Reworking a Nanobody Interface on a Bacterial Sigma Factor

The target is an RNA polymerase sigma factor from Actinomycetota, a protein that helps RNA polymerase recognize promoters. The surface covered by the binder is almost entirely helical. It mixes greasy patches with exposed aromatic rings and a scattering of acidic and basic side chains, so a binder here has to satisfy both oily and charged neighbors. The binder is a nanobody, a single antibody domain that reaches its target mainly through three loops, CDR1, CDR2 and CDR3. Every structure described here was computed, and every statement about binding is likewise a prediction rather than a laboratory measurement. Residues are numbered sequentially along each chain shown, not by an antibody numbering scheme.

Target sequence: MPPLRRLDPDRVAEHLPRLYRAARAWTRSREEAEDLVQETYARVLARPRLLRNEDELGYLLRSLRNTLISQRRAQSRRPVTTELVDEATVGTRASDDPAQAVEIHQVYAAISQLPDEFKDALVAVDIAGLSYPEAARSLGVPEGTLTSRLFRARDRVARLLSD

Starting binder sequence: QVQLVESGGGLAKPGGSLRLSCVATGTEFRLSALGWYRQAPGKDRELVAEITPDRDTKYADSVKGRFTISRDDAKNAVYLQMSDLKSEDTAVYYCNIREPRFVLGRVGRYNYWGQGTRVTVSS

Folding the sequences together gives this model.
Amino acid sequence: MPPLRRLDPDRVAEHLPRLYRAARAWTRSREEAEDLVQETYARVLARPRLLRNEDELGYLLRSLRNTLISQRRAQSRRPVTTELVDEATVGTRASDDPAQAVEIHQVYAAISQLPDEFKDALVAVDIAGLSYPEAARSLGVPEGTLTSRLFRARDRVARLLSD
Amino acid sequence: QVQLVESGGGLAKPGGSLRLSCVATGTEFRLSALGWYRQAPGKDRELVAEITPDRDTKYADSVKGRFTISRDDAKNAVYLQMSDLKSEDTAVYYCNIREPRFVLGRVGRYNYWGQGTRVTVSS
Repeated sequence: MPPLRRLDPDRVAEHLPRLYRAARAWTRSREEAEDLVQETYARVLARPRLLRNEDELGYLLRSLRNTLISQRRAQSRRPVTTELVDEATVGTRASDDPAQAVEIHQVYAAISQLPDEFKDALVAVDIAGLSYPEAARSLGVPEGTLTSRLFRARDRVARLLSD
Repeated sequence: QVQLVESGGGLAKPGGSLRLSCVATGTEFRLSALGWYRQAPGKDRELVAEITPDRDTKYADSVKGRFTISRDDAKNAVYLQMSDLKSEDTAVYYCNIREPRFVLGRVGRYNYWGQGTRVTVSS
């Protein structure tokens, strides 16, 4: 029986790189992602949970997703299904890195177009690095549902990025 | 390394039945679409049947109602039950595994093919 430990600031900070990548996949800008992570940390550290170490990242990811949902409901700004705007100009090229940043931006844009259940599966496994059992627990679905959603997510992103 | 082993081909009479099997190693079957393709002499390879991890199926019109694809993820196996065989079904049948992957922020789709198993339908 693995020991339970109270989540603390040092443990939360250890997960920051993975949590930030997940936030970038769920939001539309670096600033929005940073704000989401900051608010999530404030929420989880205000009432620290007792968790097994292996459950920490999954809990933080669920908390991040729930914080995002709360923020969007509070703004009364639910994205309505929109057709992609035409040539929504990507005038914001050249933000961080050279070629890697451009390709990464395109990947995140493709992920943002996925239906939520497919996006969440891909973010949990491919972005945040949870194992299949951890991701299934974090998302509250059977592992078979997780793997089928993951297949759909990966396949759809691959189609969106290919010519 | 991904290896696919096909079996079950052979000679059949019109109206007969065959069951093709394909067993794979070196890949995550439950994260792949599985398919059977065929190629008759002088023709392009064509999709016969495909099945996804969530059991959604697709069939060529020419085999609909006669062929059934199924999968057993625990055994890493995919099957094609062929019934009411016709001479037009004569071809080399290939197992296909299509595995989308996400690696280092990149997404690709990998296709793996078996060596083929010959099916001949003749009187």

In the starting model, CDR1 lay over the target's Y132, T147 and L150, with the binder's R30 also paired to the target's E143. CDR2 sat near F151 and R152 of the target. CDR3 spread more widely: its F102 packed among V107, I111, L122, D126 and I127 of the target, while other CDR3 residues met R154, D155, V157, A158 and R159. This design was the first baseline. Each step below tested one or two swaps on the baseline of the moment, which was replaced only when a variant was predicted to do better.

The first step was R101N, in CDR3. The binder's R101 had only grazed the target's R154. The swap was predicted to impair binding, and the baseline stayed as it was. N101 had no lasting contact with the target, and the binder's R30 stopped packing on T147. Asparagine is shorter and uncharged, but so slight an original contact does not really explain the loss.

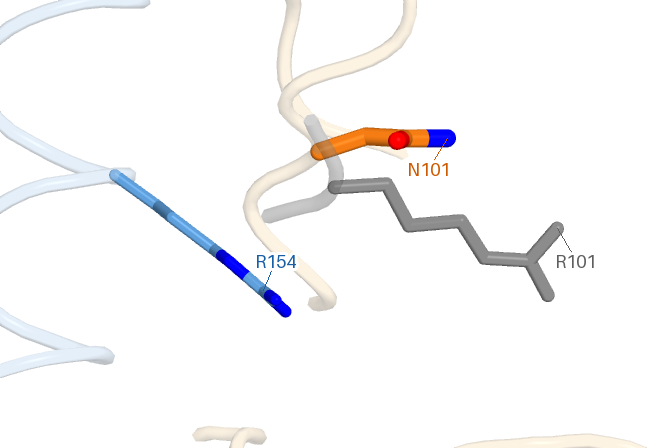
R101N in CDR3, with the old side chain in gray, the new one in orange and the target's R154 in blue. The close-ups each come from a single predicted structure, whose polar contacts are dashed; some don't hold up in repeat predictions, and the text doesn't count them.

Next came V107Y, further along CDR3. The binder's V107 had packed on the target's V157 and A158. With this swap the modelled interaction got stronger, and V107Y became the new baseline. Y107 kept those neighbors and also packed on V107, L122, D126, R154 and L161 of the target, with a hydrogen bond to D126. The binder's F102 gave up its packing on V107 and I111 in exchange. Tyrosine probably suits this patch because its ring can cover greasy side chains while its hydroxyl tolerates a polar neighbor.

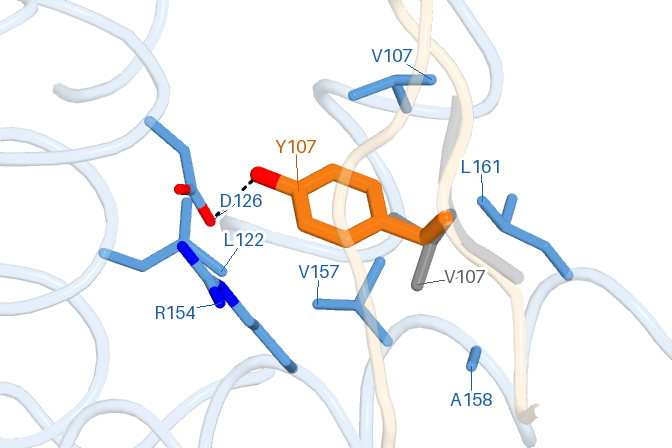
V107Y in CDR3, shown with the target's V107, L122, D126, R154, V157, A158 and L161.

The following step, L31P, moved to CDR1. In the baseline, the binder's L31 packed on Y132, T147, L150 and F151 of the target. The variant was predicted to bind worse and was set aside. P31 kept only the packing on Y132. Nearby, the binder's E28 lost its hydrogen bond to Y132 and its salt bridge with R154, although D54 gained a hydrogen bond to S148. A likely reason is the lost greasy contact, since proline is more compact than leucine.

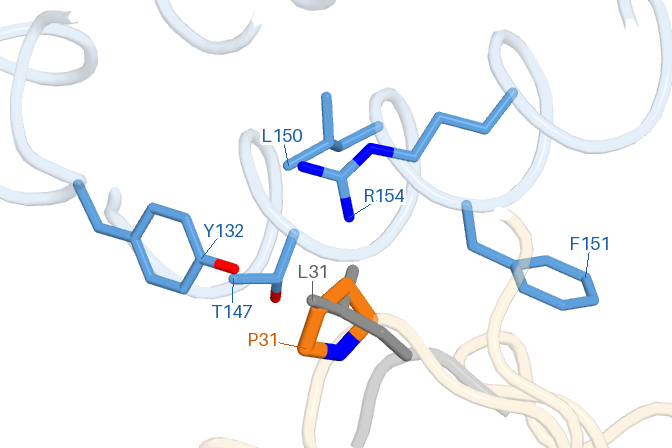
L31P in CDR1, shown with the target's Y132, T147, L150, F151 and R154.

G108L then placed a larger side chain beside Y107 in CDR3. The binder's G108 had made only a marginal contact with the target's A158. The swap was predicted to improve binding, so the baseline now carried V107Y/G108L. Yet L108 touched A158 no more firmly than glycine had. Elsewhere R30 regained packing on T147, while E28 lost its salt bridge with R154. These contacts do not account for the gain.

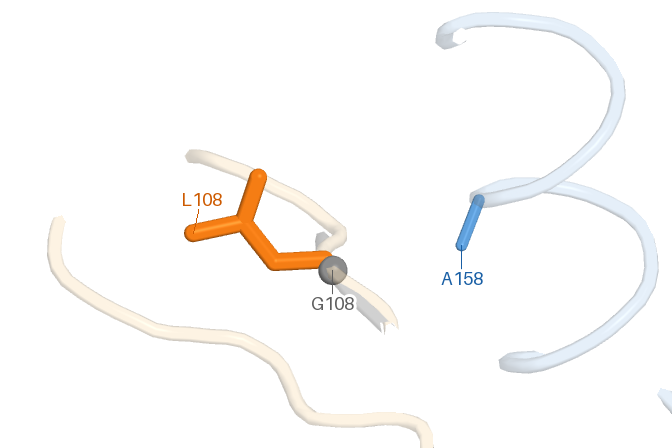
G108L in CDR3, shown with the target's A158.

Another CDR3 glycine was replaced in G105L. The binder's G105 had come just within reach of the target's V107. The variant was predicted to bind much worse, and the baseline was kept. The modelling no longer gave a trustworthy placement for the binder, so no new contacts can be described. Leucine's bulk, where glycine had no side chain at all, may have been hard to accommodate.

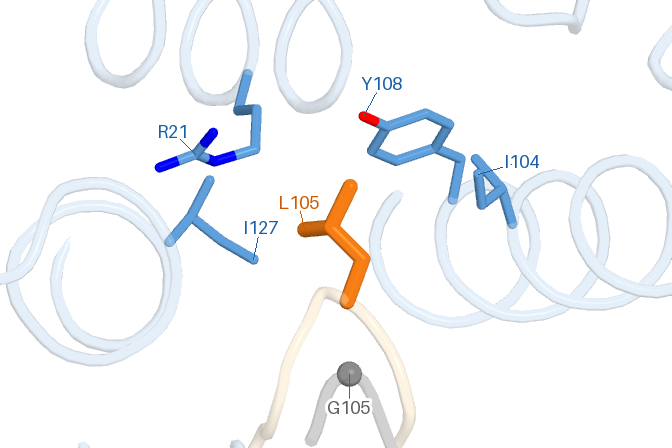
G105L in CDR3, shown with the target's R21, I104, Y108 and I127.

The next step joined two CDR3 swaps, R101K/R109G. The binder's R101 lightly touched the target's R154, and R109 packed on A158 and R159. Predicted binding hardly moved, and the baseline did not change. K101 kept the light touch on R154, whereas G109 retained only a faint contact with A158. Lysine preserves the positive charge that asparagine had removed at 101, which may matter, but because the swaps came together their separate effects remain unknown.

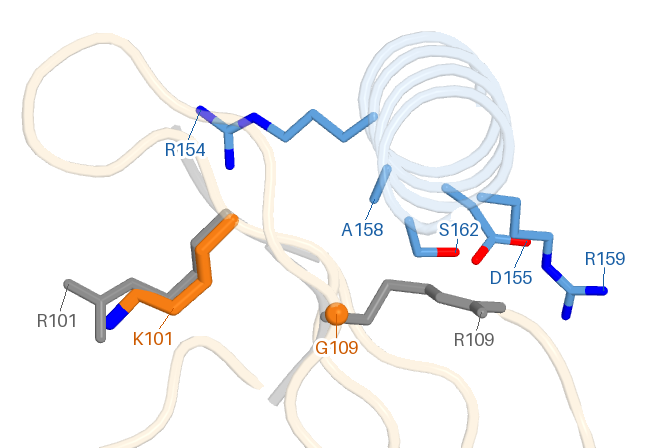
R101K/R109G in CDR3, shown with the target's R154, D155, A158, R159 and S162.

T52P/P100G paired a CDR2 swap with one in CDR3. The binder's T52 packed on the target's F151, and P100 packed on F151, R154 and D155. The pair was predicted to impair binding severely and was not carried forward. No dependable arrangement of the complex emerged. One swap introduced a rigid residue and the other a flexible one, so either could have disturbed its loop, and this step cannot tell them apart.

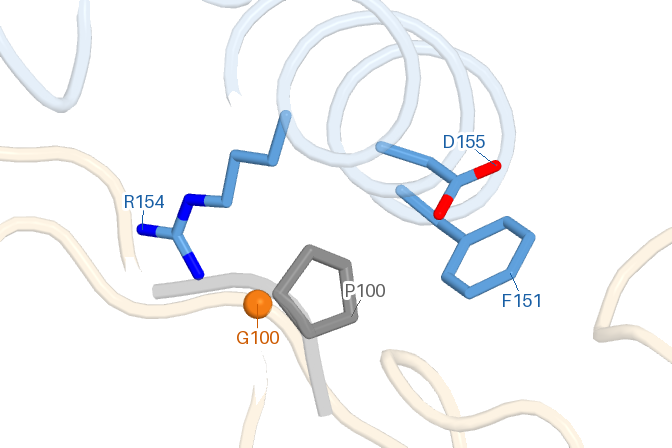
The P100G part of T52P/P100G, shown with the target's F151, R154 and D155.

T52S/R109E again paired the two loops. T52 still packed on the target's F151, and R109 on A158 and R159. The modelled interaction got much weaker, leaving the baseline in place, and the predicted position of the binder could not be relied on. T52S is a modest change, whereas R109E reverses a charge and puts an acid near the target's D155. Repulsion there is a possible reason, but the pair does not isolate it.

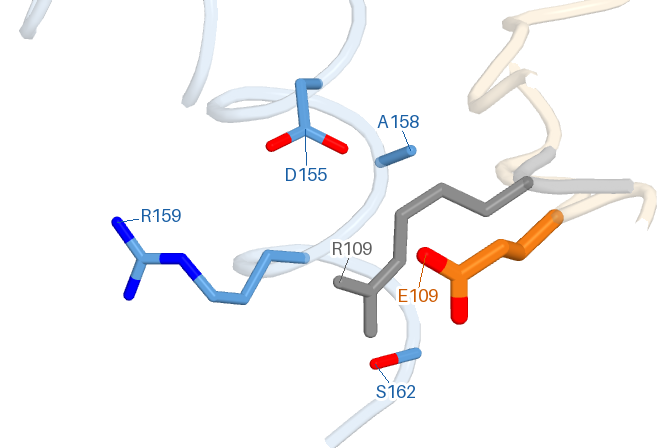
The R109E part of T52S/R109E, with the variant laid onto the earlier design's pose, shown with the target's D155, A158, R159 and S162.

In R98P/L108P, two CDR3 residues became proline. The binder's R98 had formed a salt bridge with the target's D155, while L108 only skimmed A158. The variant was predicted to bind far worse, so the baseline stood. Once more the model offered no convincing placement. Besides removing the charge at 98, the prolines would restrict the loop's backbone, a plausible cause that cannot be assigned to one position or the other.

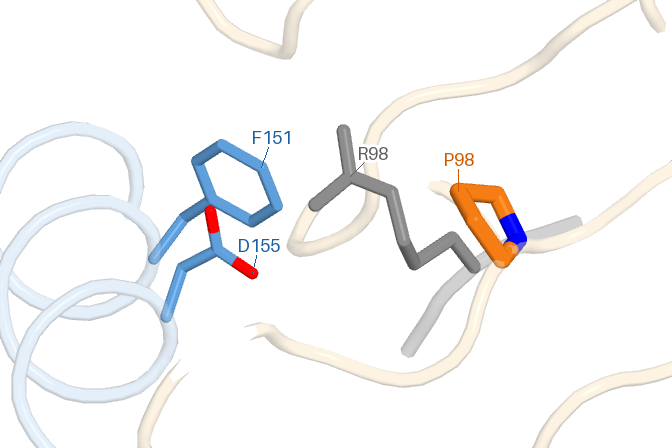
The R98P part of R98P/L108P, with the variant laid onto the earlier design's pose, shown with the target's F151 and D155.

Y107R returned to position 107. There the binder's Y107 packed on V107, L122, D126, R154, V157 and A158 of the target and had a hydrogen bond to D126. The swap was predicted to weaken binding greatly, and Y107 was retained. R107 settled against nothing on the target. F102 recovered its packing on V107 and I111, but R30, L31 and P53 each lost a contact. Arginine has no aromatic ring and carries a charge, which probably suits this largely greasy patch poorly, even with D126 close by.

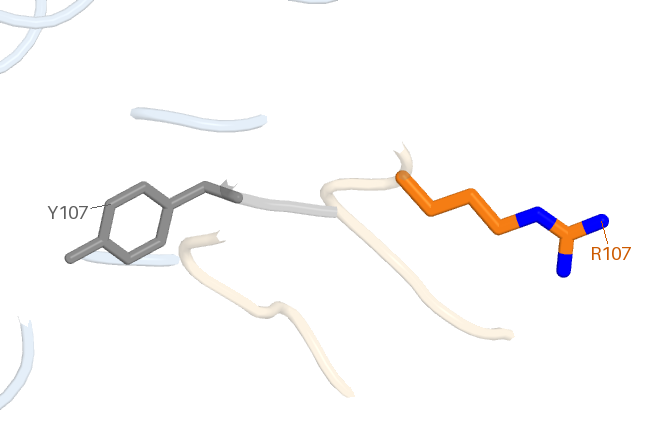
Y107R in CDR3, with the old binder laid onto the new pose; no target residue is close enough to be drawn.

A33I enlarged a small side chain in CDR1. The binder's A33 packed on the target's F151. The result was a large predicted loss of binding, and the baseline kept its alanine. The model did not settle on a credible interface. Isoleucine is much bulkier than alanine, so crowding near F151 is a reasonable inference.

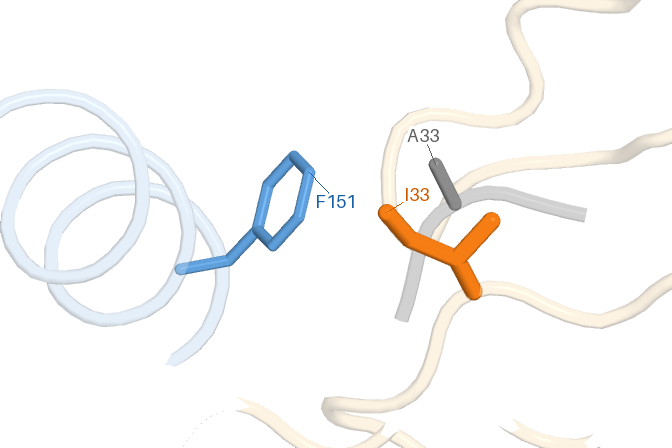
A33I in CDR1, shown with the target's F151.

P100G was then tried by itself. The binder's P100 packed on F151, R154 and D155 of the target. The swap alone was predicted to bind much worse, and it was not adopted. Again the complex had no reliable modelled form. Glycine removes a packing side chain and makes the loop more flexible, and either may contribute. P100G is thus enough for a large predicted loss without T52P, whose own effect stays unknown.

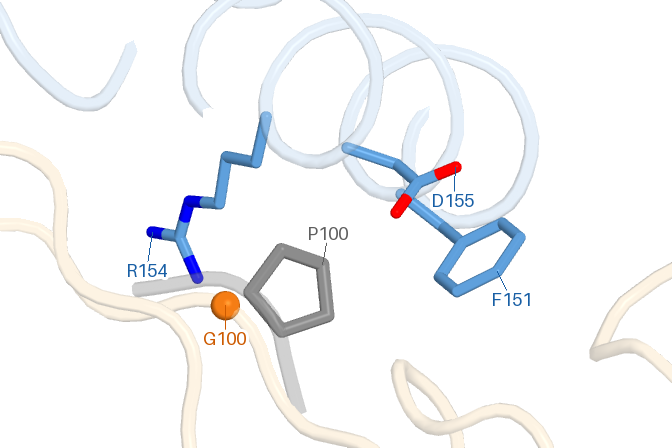
P100G in CDR3, shown with the target's F151, R154 and D155.

R30Y/R109H changed one residue in CDR1 and one in CDR3. The binder's R30 packed on Y132 and T147 and had a salt bridge with E143, while R109 packed on A158 and R159. The pair was predicted to bind about as well as the baseline, which remained in use. Y30 kept the packing but lost the salt bridge; H109 kept its packing and gained a hydrogen bond to D155. These changes may have offset one another.

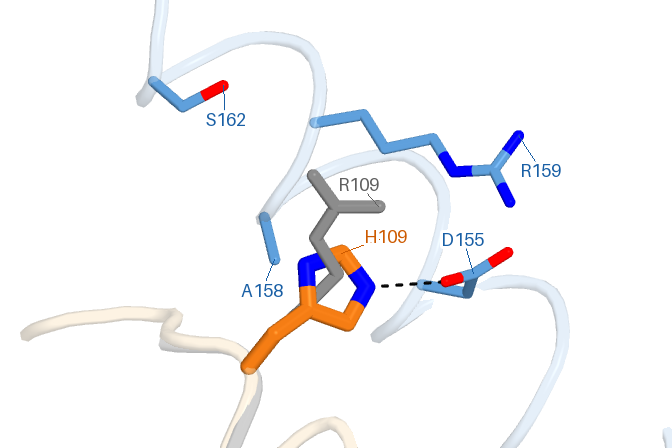
The R109H part of R30Y/R109H, shown with the target's D155, A158, R159 and S162.

P53S/D56Y altered CDR2 twice. The binder's P53 packed on S148 and F151 of the target, and D56 had a salt bridge with R152. The pair was predicted to impair binding severely, and the baseline was unchanged. The binder moved to a different pose, in which S53 merely brushed A158 and Y56 had no lasting partner. Serine is less greasy than proline, and tyrosine lacks aspartate's charge, but the step does not show which swap mattered.

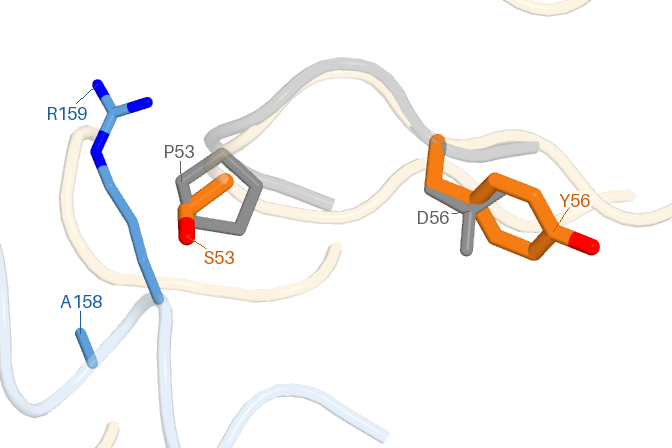
P53S/D56Y in CDR2, with the old binder laid onto the new pose, shown with the target's A158 and R159.

L31V/R98Y combined CDR1 with CDR3. The binder's L31 packed on Y132, T147, L150 and F151, and R98 had a salt bridge with D155. The modelled interaction became stronger, and both swaps joined the baseline, now L31V/R98Y/V107Y/G108L. V31 kept all its packing except that on F151. Y98 packed on F151 and D155 and formed a hydrogen bond to D155, so its ring may have added aromatic contact without giving up a polar link. The share owed to each swap is unknown.

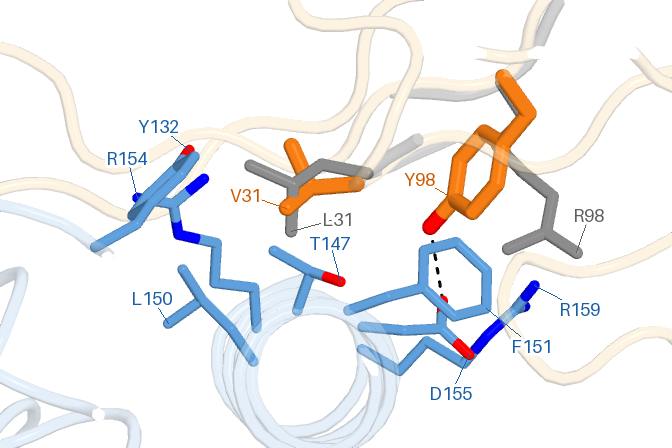
L31V in CDR1 and R98Y in CDR3, shown with the target's Y132, T147, L150, F151, R154, D155 and R159.

L108G put the original glycine back into this new baseline. The binder's L108 had little more than a glancing contact with the target's A158. Predicted binding stayed about the same, and L108 was kept. G108 touched A158 just as lightly, so there was little contact to lose. The earlier gain from leucine therefore did not show up in this changed setting.

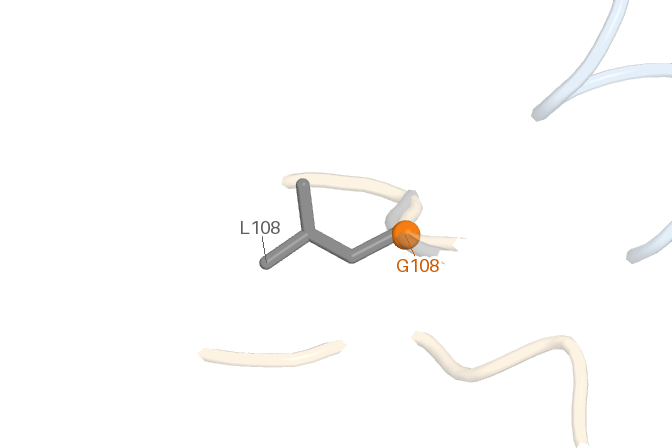
L108G in CDR3; no target residue is close enough to be drawn.

D56K reversed a charge in CDR2. The binder's D56 had a salt bridge with the target's R152. The swap made no clear difference to predicted binding, and the baseline kept D56. K56 had no lasting contact, though P53 regained packing on S148. The binder's D54 also paired with R152, which may have cushioned the loss.

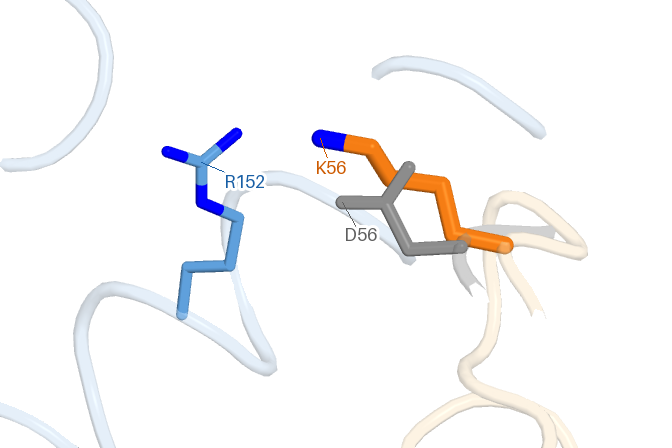
D56K in CDR2, shown with the target's R152.

P53K tested the neighboring stretch of CDR2. The binder's P53 packed on the target's F151. The variant was predicted to bind far worse, so the proline stayed. The model gave no placement worth trusting. Lysine replaces a compact, greasy side chain with a long, charged one, a probable mismatch for the aromatic F151.

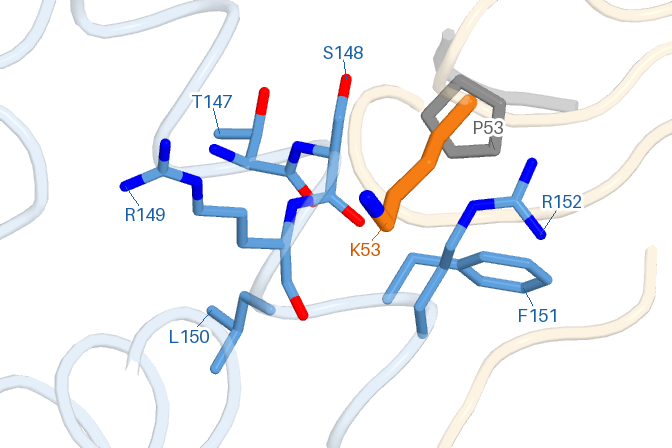
P53K in CDR2, with the variant laid onto the earlier design's pose, shown with the target's T147, S148, R149, L150, F151 and R152.

The best design overall was therefore L31V/R98Y/V107Y/G108L, the baseline since the step that introduced L31V/R98Y. It was predicted to bind far better than the starting design, with a confidently modelled interface.

Final binder sequence: QVQLVESGGGLAKPGGSLRLSCVATGTEFRVSALGWYRQAPGKDRELVAEITPDRDTKYADSVKGRFTISRDDAKNAVYLQMSDLKSEDTAVYYCNIYEPRFVLGRYLRYNYWGQGTRVTVSS

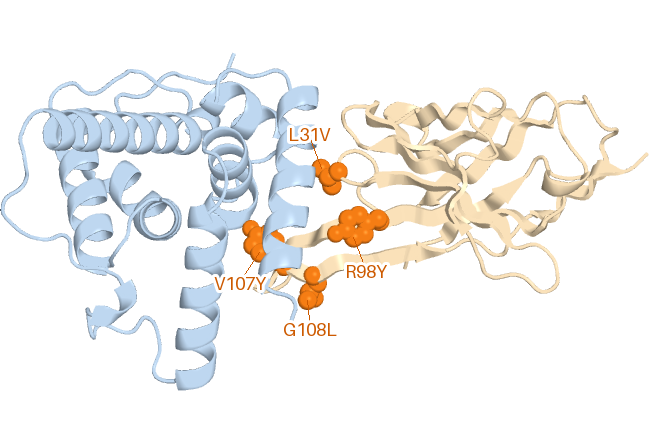
The whole final complex, with the target in pale blue, the binder in pale orange and the side chains that differ from the start as orange spheres.

What this target wants, as far as the predictions show, is a binder that fits closely around F151 and fills the greasy patch beyond it. The clearest lesson is at binder position 107. Tyrosine was favored over valine there and strongly favored over arginine, which fits a need for a broad aromatic side chain against the target's V107, L122, V157, A158 and L161, with D126 within hydrogen-bonding reach.

Around F151, the predictions favor keeping A33 small and keeping proline at 53 and 100. Isoleucine at 33, lysine at 53 and glycine at 100 each caused a large predicted loss when tried alone. Glycine at 105 also looks worth keeping, since leucine there was strongly disfavored. At 31, leucine and valine both accompanied good predictions, while proline did not. Tyrosine at 98 is promising beside F151 and D155, but it was tested only together with L31V.

Other positions seem more forgiving. The salt bridge from D56 to R152 was dispensable in the model, at least with D54 present. Position 108 accepted glycine or leucine, with leucine's benefit depending on the surrounding design. Position 109 tolerated glycine and histidine in paired swaps, but glutamate appeared in a pair that failed badly, so an acid near D155 is a risk rather than a proven fault. At 101, asparagine was disfavored, while lysine was acceptable in a pair. Position 52 remains unresolved, because it was never changed alone.

The predictions therefore favor spending effort on aromatic reach at 107, and perhaps at 98, while leaving the compact residues around F151 alone. They advise against adding bulk at 33 or 105, charge at 53 or 107, or flexibility at 100.